# Nanobody design against a DUF2513 domain-containing protein

The target is a DUF2513 domain-containing protein, and the sequence used may represent one domain of it. The site lies toward the C-terminal end of that sequence and is mostly helical, with a few loop residues.

Target sequence: MELNYDCIRDVLLEIEKVTTFDKSFTLYNNLENLQQYTTEELKYHLRQCDLAGFLYKYQSFMDGNISVLDLSFHGHEFLHSIRTDKVWFKTKDICKELGIKTLNGILQISSQIISQIISDKLGIR

Starting nanobody (VHH): QVQLQESGGGLVQAGGSLRLSCAASGSTSFAIRMDWDRQAPGKQRELVATINILGTTNYADSVKGRFTISRDNAKNTVYLQMNSLKPEDTAVYYCNAKYVTRDLGKEQYWGQGTQVTVSS

Structure prediction before any mutation:
């Protein structure tokens, strides 16, 4: 299945929203807020996020449900870099142009955009 | 690979206006930063104006209020509108663009320059 950039961001946002110290994310309990995606598409993208090291305590079950205890440290950093729509839209455009289809590649693009914005605010050339 | 071509330079009297263009060809429409620099004879190249991928602009103090940088993403072109020109604005003006590469590094590209001459 081809990577859907928006599915990645939407899944990570939902995990961040519902997880607390005492509460985990489960796929079947959170389908309502991710209705634009099929269950199969959500499972695929959850697996991809786990493989990239963005999820903490990812588990898949025999009934097809998935649980995630929290975002990992790297998952929080990645989500922070793509949180704003302005940065996200430009990140996606560059990734499409360059043919970048990996989560770590997406992170490097968003990080370079953010770094340039900071440098411009500080007057650094 | 990206190629930048400046145009719009020329001879103008003090107080006049010019509009420089820098057209990008050969690659991506999404430079993370584009600059106008200038170099007068016997002087070092200096930054004049910058625009980043989000549209944020910055200007050298010597040109604030007189020069405006803008960008047309559909044409892959950046502009420098130069008003109230002074003899000290006489220089070769260069376009510069920073791009993210396929190997996730950064590369800069420079145009060949366009001459602006402001007579008193």
């Amino acid at each position: 299945m081809e990577l859907n950039y928006d599915c990645i961001r939407d899944v990570l946002l939902e995990i961040e929203k519902v997880t607390t110290f005492d509460k985990s994310f489960t796929l079947y309990n959170n389908l309502e807020n991710l209705q634009q995606y099929t269950t199969e598409e959500l499972k695929y993208h959850l697996r991809q996020c786990d493989l990239a090291g963005f999820l903490y305590k990812y588990q898949s079950f025999m009934d097809g449900n998935i649980s995630v205890l929290d975002l990992s440290f790297h998952g929080h950093e990645f989500l922070h870099s793509i949180r704003t729509d302005k940065v996200w839209f430009k990140t996606k455009d560059i990734c499409k142009e360059l043919g970048i289809k990996t989560l770590n590649g997406i992170l490097q693009i968003s990080s370079q955009i953010i770094s340039q914005i900071i440098s411009d605010k500080l007057g650094i050339r | 690979q990206v190629q930048l071509q400046e145009s719009g330079g020329g001879l103008v009297q003090a107080g006049g206006s010019l509009r420089l263009s820098c057209a990008a060809s050969g690659s991506t429409s999404f430079a993370i930063r584009m600059d106008w620099d200038r170099q007068a004879p016997g002087k070092q190249r200096e930054l004049v104006a910058t625009i980043n991928i989000l549209g944020t602009t910055n200007y050298a103090d010597s040109v604030k209020g007189r020069f405006t940088i803008s960008r047309d993403n559909a044409k892959n072109t950046v502009y420098l509108q130069m008003n109230s020109l002074k003899p000290e604005d006489t220089a070769v003006y260069y376009c510069n663009a920073k791009y993210v590469t396929r190997d996730l590094g950064k590369e800069q590209y420079w145009g060949q320059g366009t001459q602006v001459t402001v007579s008193s």

All binding outcomes here are judged from modelled complexes, so structures and outcomes alike are computed rather than measured. Numbering is sequential along each chain and follows no antibody scheme. Each round mutates the parent, the best design so far, and is compared with it.

Round 1. Asparagine 52 changes to aspartate, isoleucine 53 to glycine, arginine 102 to glutamine and leucine 104 to valine. In the parent, Asn52 hydrogen-bonds to target Asp120, and Arg102 to the backbone of target Leu98. Ile53 rests on target Lys90, Ile94 and Ile113, and Leu104 on target Ile100, Gln108 and Ile109. The variant ranks lower and cannot be placed reliably. Shrinking two hydrophobic side chains and setting an acid beside Asp120 may both contribute.

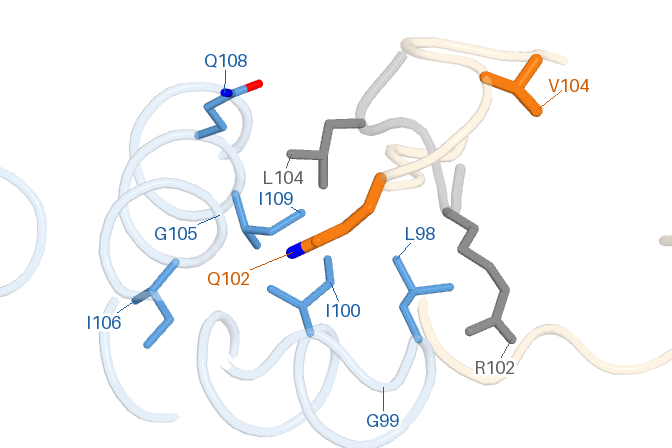
Leu104 to valine and Arg102 to glutamine, laid on the parent's pose near target Leu98, Ile100 and Ile109, with old side chains gray, new ones orange and target residues blue. In every panel, a dashed line is a polar contact in that particular model; the text goes by what most predictions agree on, which may be fewer bonds.

Round 2. In CDR3, valine 100 goes to isoleucine and glycine 105 to aspartate. The valine lies against target Gln112, which the glycine only grazes. The pair is predicted to impair binding. No dependable pose emerges, so crowding near Gln112 is only a possible cause.

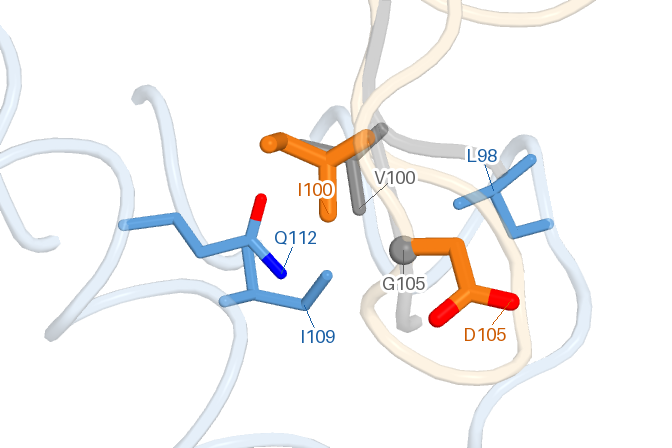
Val100 to isoleucine and Gly105 to aspartate on the parent's pose, with target Leu98, Ile109 and Gln112.

Round 3. The mutations are phenylalanine 30 to leucine, isoleucine 53 to phenylalanine and leucine 104 to phenylalanine. Phe30 contacts target Asp93 and Ile94, while the other two meet the target's isoleucines as before. The result is a poorer predicted binder of uncertain placement. The new rings may be too bulky for surfaces that accommodate aliphatic side chains.

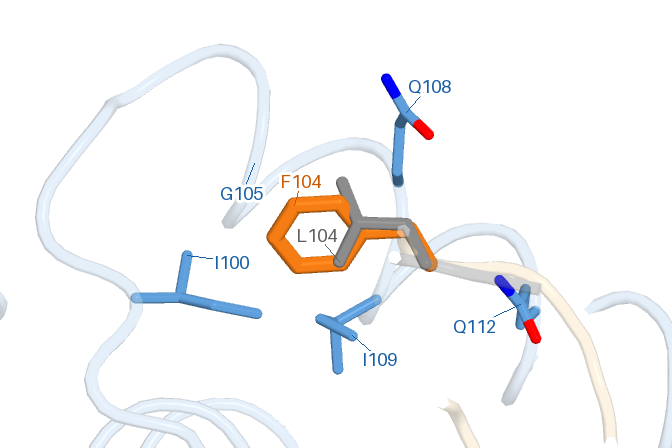
Leu104 to phenylalanine on the parent's pose, with target Ile100, Gln108 and Ile109.

Round 4. Serine 29, which brushes target Glu97, changes to valine, and isoleucine 53, on target Lys90, Ile94 and Ile113, to arginine. This design ranks lower, with no well-defined complex. A plausible cost is the positive charge arginine brings to a hydrophobic patch beside Lys90.

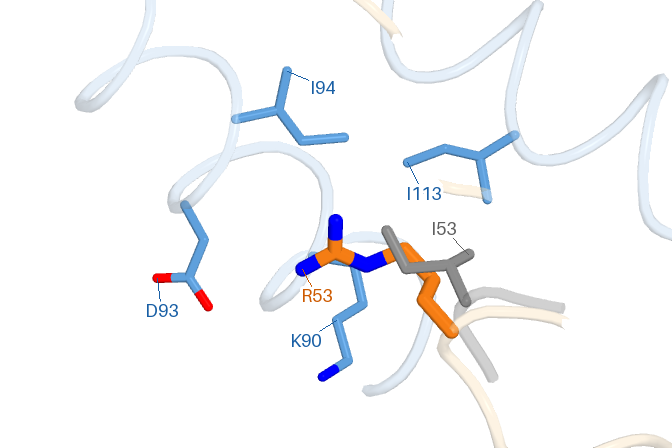
Ile53 to arginine on the parent's pose, with target Lys90, Ile94 and Ile113.

Round 5. Isoleucine 32 goes to leucine, leucine 54 to phenylalanine, threonine 56 to valine and glycine 105 to tyrosine. Ile32 contacts target Gln116, and Leu54 target Lys86 and Ile117; Thr56 has no steady partner, and the glycine grazes target Gln112. The set is predicted to improve binding and becomes the parent. Phe54 now also reaches target Lys90 and Ile113, and Leu32 adds Gln112, while Val56 and Tyr105 make little or no contact. Broader nonpolar packing probably outweighs losses such as the salt bridge from binder Asp35 to target Arg125, although no mutation is tested alone.

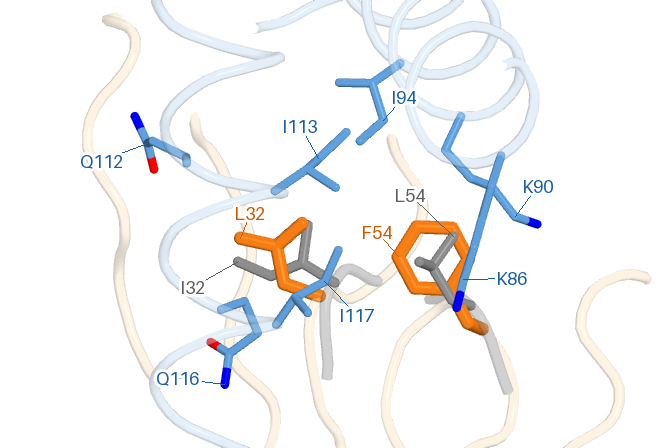
Leu54 to phenylalanine and Ile32 to leucine, with target Lys86, Lys90, Gln112, Ile113, Gln116 and Ile117.

Round 6. Serine 29 changes to aspartate, threonine 101 to valine and arginine 102 to leucine. Ser29 sits against target Leu98 in this parent, and the other two touch that residue lightly. The variant is expected to be a much weaker binder and has no reliable pose. A carboxylate against leucine may be unfavorable, but the CDR3 mutations could also matter.

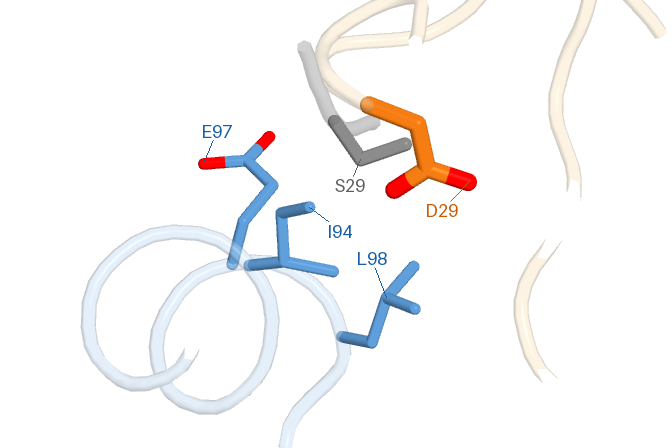
Ser29 to aspartate on the parent's pose, with target Ile94, Glu97 and Leu98.

Round 7. Threonine 101 goes to aspartate and lysine 106 to proline. Both have marginal contacts, the first with target Leu98 and the second with target Gln112 and Gln116. The design ranks lower. Asp101 still skims Leu98 and Pro106 skims Gln112, so the contacts do not explain the result.

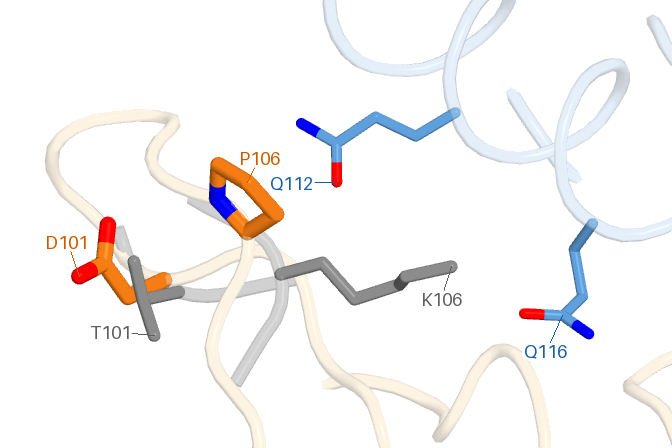
Lys106 to proline and Thr101 to aspartate, with target Gln112 and Gln116.

Round 8. This round takes isoleucine 53 to lysine, phenylalanine 54 to leucine, valine 100 to isoleucine and leucine 104 to methionine. The first two share target Lys90, and the other two share target Ile109 and Gln112. Binding is predicted to be greatly impaired, and the complex is poorly defined. Repulsion between binder Lys53 and target Lys90, along with loss of the Phe54 ring, may contribute.

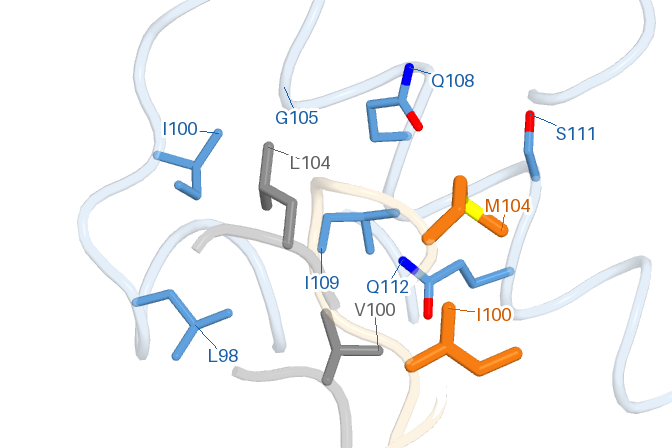
Leu104 to methionine and Val100 to isoleucine on the parent's pose, with target Ile100, Ile109 and Gln112.

Round 9. Threonine 28, at the edge of target Glu97 and Leu98, changes to asparagine. Phenylalanine 54, spanning target Lys86, Lys90, Ile113 and Ile117, changes to glutamate. The variant ranks far lower and finds no convincing placement. Although the lysines might attract an acid, their hydrocarbon stems and the two isoleucines probably form a surface better suited to a ring.

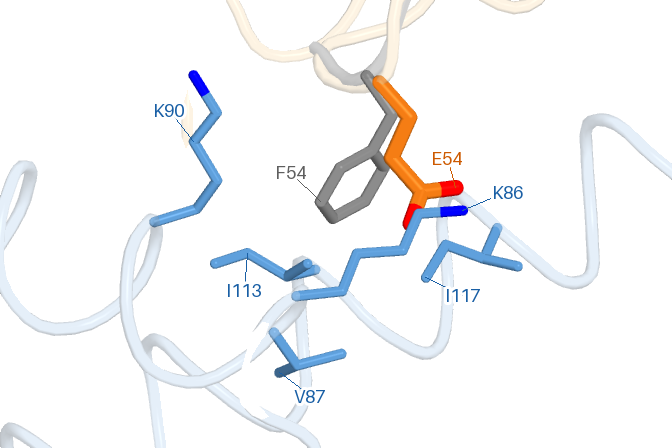
Phe54 to glutamate on the parent's pose, with target Lys86, Lys90, Ile113 and Ile117.

Round 10. Phenylalanine 54, on that same patch, goes to tryptophan, and lysine 106, loosely touching target Gln112 and Gln116, to threonine. The result is a better predicted binder and is carried forward. Trp54 keeps all four partners and hydrogen-bonds to the backbone of target Lys86, while Thr106 forms hydrogen bonds with Gln112. Elsewhere some packing is lost, but binder Asp35 regains target Arg125 and binder Lys98 bonds to Gln116. The added polar contacts may account for the gain.

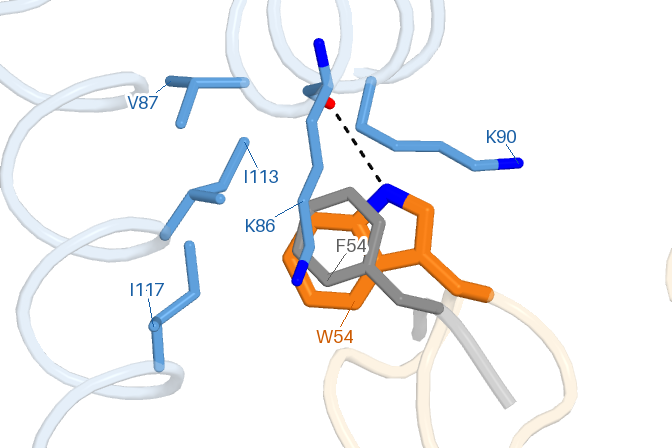
Phe54 to tryptophan, with target Lys86, Lys90, Ile113 and Ile117.

Round 11. Leucine 32 changes to isoleucine, aspartate 35 to tryptophan, tryptophan 54 to arginine and leucine 104 to valine. Leu32 has only light contacts, Asp35 pairs with target Arg125, Trp54 covers the lysine-flanked patch, and Leu104 meets target Ile100, Gln108 and Ile109. A much weaker binder is expected, with no trustworthy pose. Likely costs include removing a salt bridge and placing arginine beside two target lysines.

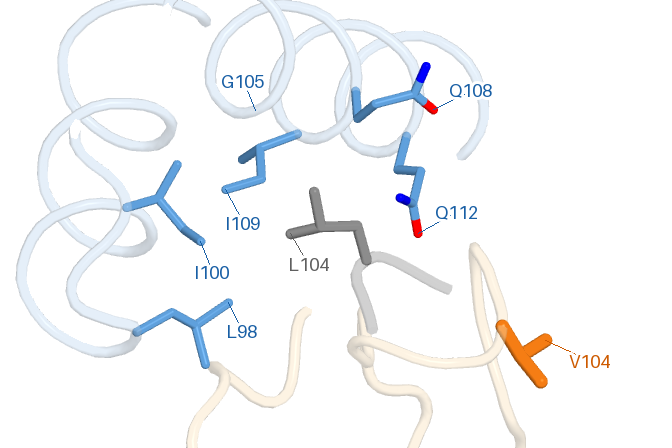
Leu104 to valine on the parent's pose, with target Ile100, Gln108 and Ile109.

Round 12. Phenylalanine 30, against target Asp93 and Glu97, goes to serine, as does asparagine 52, which now scarcely reaches target Asp120. The ranking is essentially unchanged, and the parent stays. Ser30 hydrogen-bonds to Glu97, while Ser52 bonds to Asp120 and contacts target Gln116. Binder Trp54, Lys98 and Leu104 each lose a hydrogen bond, so gains and losses may cancel.

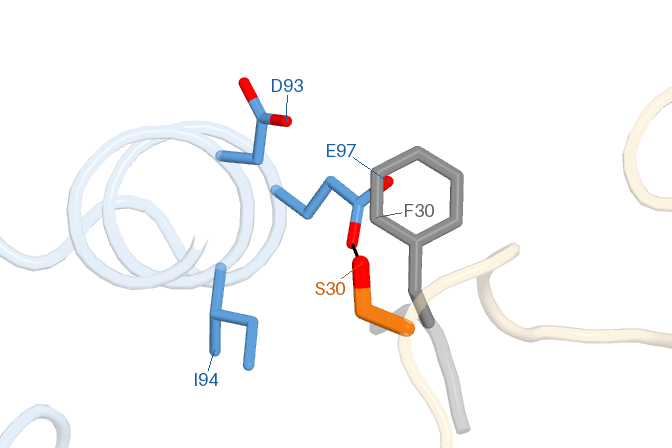
Phe30 to serine, with target Asp93, Ile94 and Glu97.

Round 13. The mutations are arginine 33 to asparagine, lysine 98 to arginine and valine 100 to phenylalanine. Arg33 forms a salt bridge with target Asp120 and bonds to the backbone of target Ile124. Lys98 bonds to target Gln116 and the backbone of target Arg125, and Val100 contacts target Leu98 and Gln112. The variant ranks lower. Asn33 retains only packing against Gln116, Arg98 merely grazes that residue, and Phe100 meets target Ile94, Ile109 and Gln112. The new ring apparently does not repay the lost polar interactions.

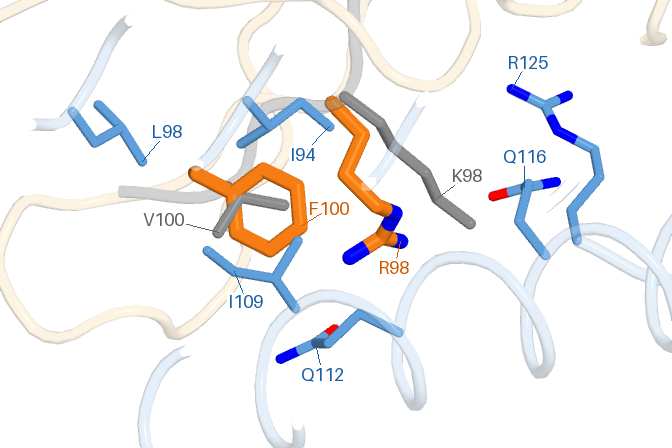
Val100 to phenylalanine and Lys98 to arginine, with target Ile94, Ile109, Gln112, Gln116 and Arg125.

Round 14. Phenylalanine 30 and asparagine 52 each change to serine, and tryptophan 54 to phenylalanine. Phe30 lies on target Asp93 and Glu97, Asn52 brushes target Asp120, and Trp54 covers target Lys86, Lys90, Ile113 and Ile117. The combination ranks higher and becomes the parent. The serines again bond to Glu97 and Asp120, and Ser30 adds a backbone hydrogen bond with Glu97. Phe54 keeps the tryptophan's packing without its hydrogen bond. Binder Val56 and Asn58 gain contacts with target Asp120 and Gly123, respectively, while binder Arg33 and Lys98 lose polar ones. Only position 54 differs from round 12, which suggests that the smaller ring fits better when both serines are present.

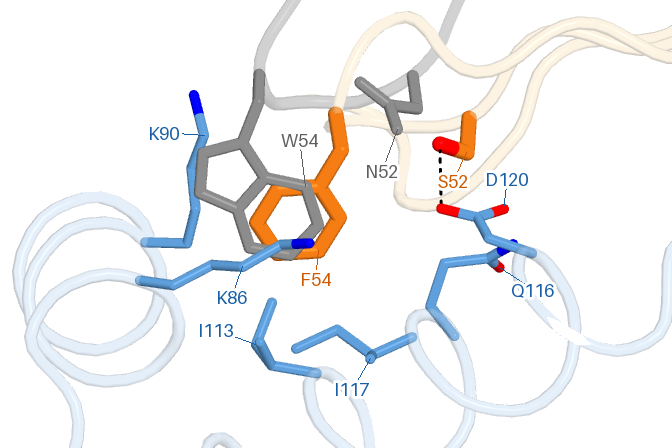
Trp54 to phenylalanine and Asn52 to serine, with target Lys86, Lys90, Ile113, Gln116, Ile117 and Asp120.

Round 15. Threonine 28 goes to methionine, arginine 33 to tryptophan and serine 52 to histidine. Thr28 skims target Glu97 and Leu98, Arg33 leans on target Arg125, and Ser52 engages target Gln116 and Asp120. This is a far poorer predicted binder. It adopts a different pose, with Met28 on target Ile124, Trp33 near Glu97 and His52 on Leu98. The larger side chains may not fit the original arrangement.

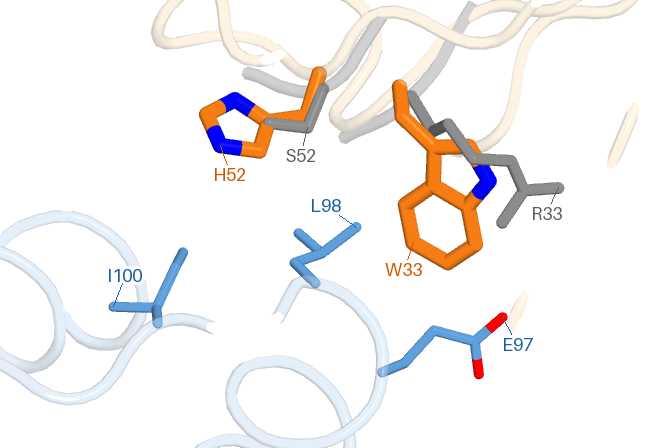
Ser52 to histidine and Arg33 to tryptophan, with the parent laid on the variant's pose beside target Glu97, Leu98 and Ile100.

Round 16. Serine 29 changes to threonine, phenylalanine 54 to proline, valine 100 to phenylalanine and threonine 106 to histidine. Ser29 and Val100 contact target Leu98, Val100 and Thr106 contact target Gln112, and Phe54 occupies the lysine-flanked patch. The design ranks far lower, and its orientation is unresolved. Proline removes the aromatic surface and may distort CDR2, though the other mutations could share the cost.

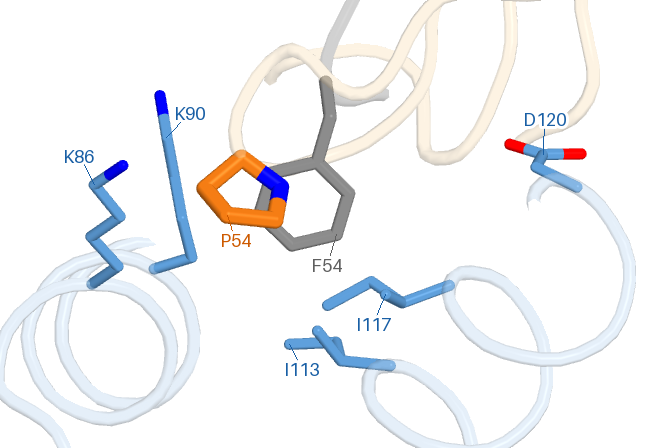
Phe54 to proline, with target Lys86, Lys90, Ile113 and Ile117.

Round 17. Aspartate 35 goes to glutamate, isoleucine 53 to leucine, lysine 98 to proline and threonine 106 to valine. Asp35 pairs with target Arg125, Ile53 contacts target Lys90, and Thr106 rests on target Gln112, which Lys98 just reaches. The mutations are predicted to impair binding severely. Glu35, Leu53 and Val106 keep those partners, Leu53 adds target Gln116, and Pro98 has no stable contact. In CDR1, the hydrogen bonds to target Glu97 pass from Ser30 to Thr28 and Ser29, and Ser29 leaves target Leu98. These shifts hardly explain so large a drop; proline may disturb the base of CDR3.

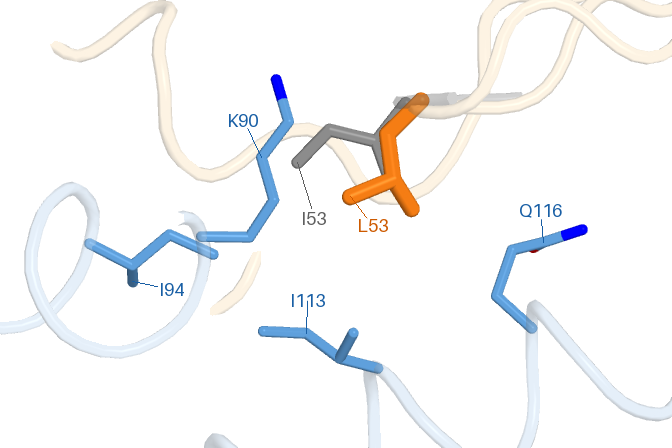
Ile53 to leucine, with target Lys90, Ile94, Ile113 and Gln116.

The best design is that of round 14, which ranks far higher than the start and has a confidently predicted interface. It differs from the start by Ser30, Leu32, Ser52, Phe54, Val56, Tyr105 and Thr106.

Final sequence: QVQLQESGGGLVQAGGSLRLSCAASGSTSSALRMDWDRQAPGKQRELVATISIFGVTNYADSVKGRFTISRDNAKNTVYLQMNSLKPEDTAVYYCNAKYVTRDLYTEQYWGQGTQVTVSS

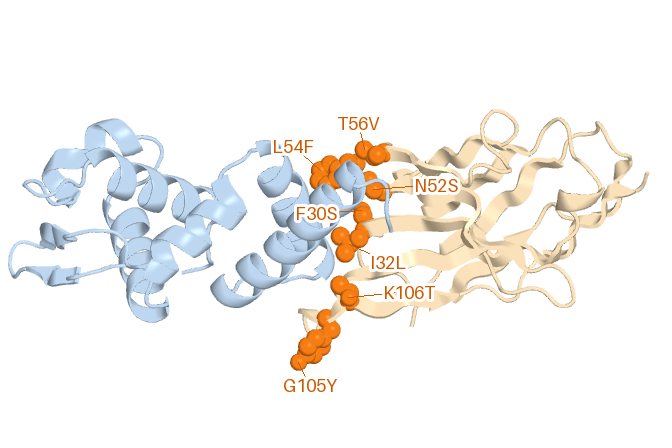
The final complex, with the target pale blue, the binder pale orange and side chains that differ from the start as orange spheres.

For this target, the predictions favor an aromatic residue at binder position 54, lying across target Lys86, Lys90, Ile113 and Ile117, with nonpolar Ile53 beside it. Serines at binder positions 30 and 52 supply hydrogen bonds to target Glu97 and Asp120, and in their presence phenylalanine is the preferred ring. In CDR3, the favored design keeps aliphatic Val100 and Leu104 over target Leu98, Ile100 and Ile109, and sets a small polar Thr106 against target Gln112. Binder Asp35 and Asp37 provide acidic partners for target Arg125.

The predictions disfavor designs with charged residues at binder positions 29, 53 or 54, proline at 54, 98 or 106, bulky rings at 33 and 52, or any of the tested replacements for Ile53, Val100 and Leu104. Because these mutations all come in combination, they mark risks rather than individually established penalties.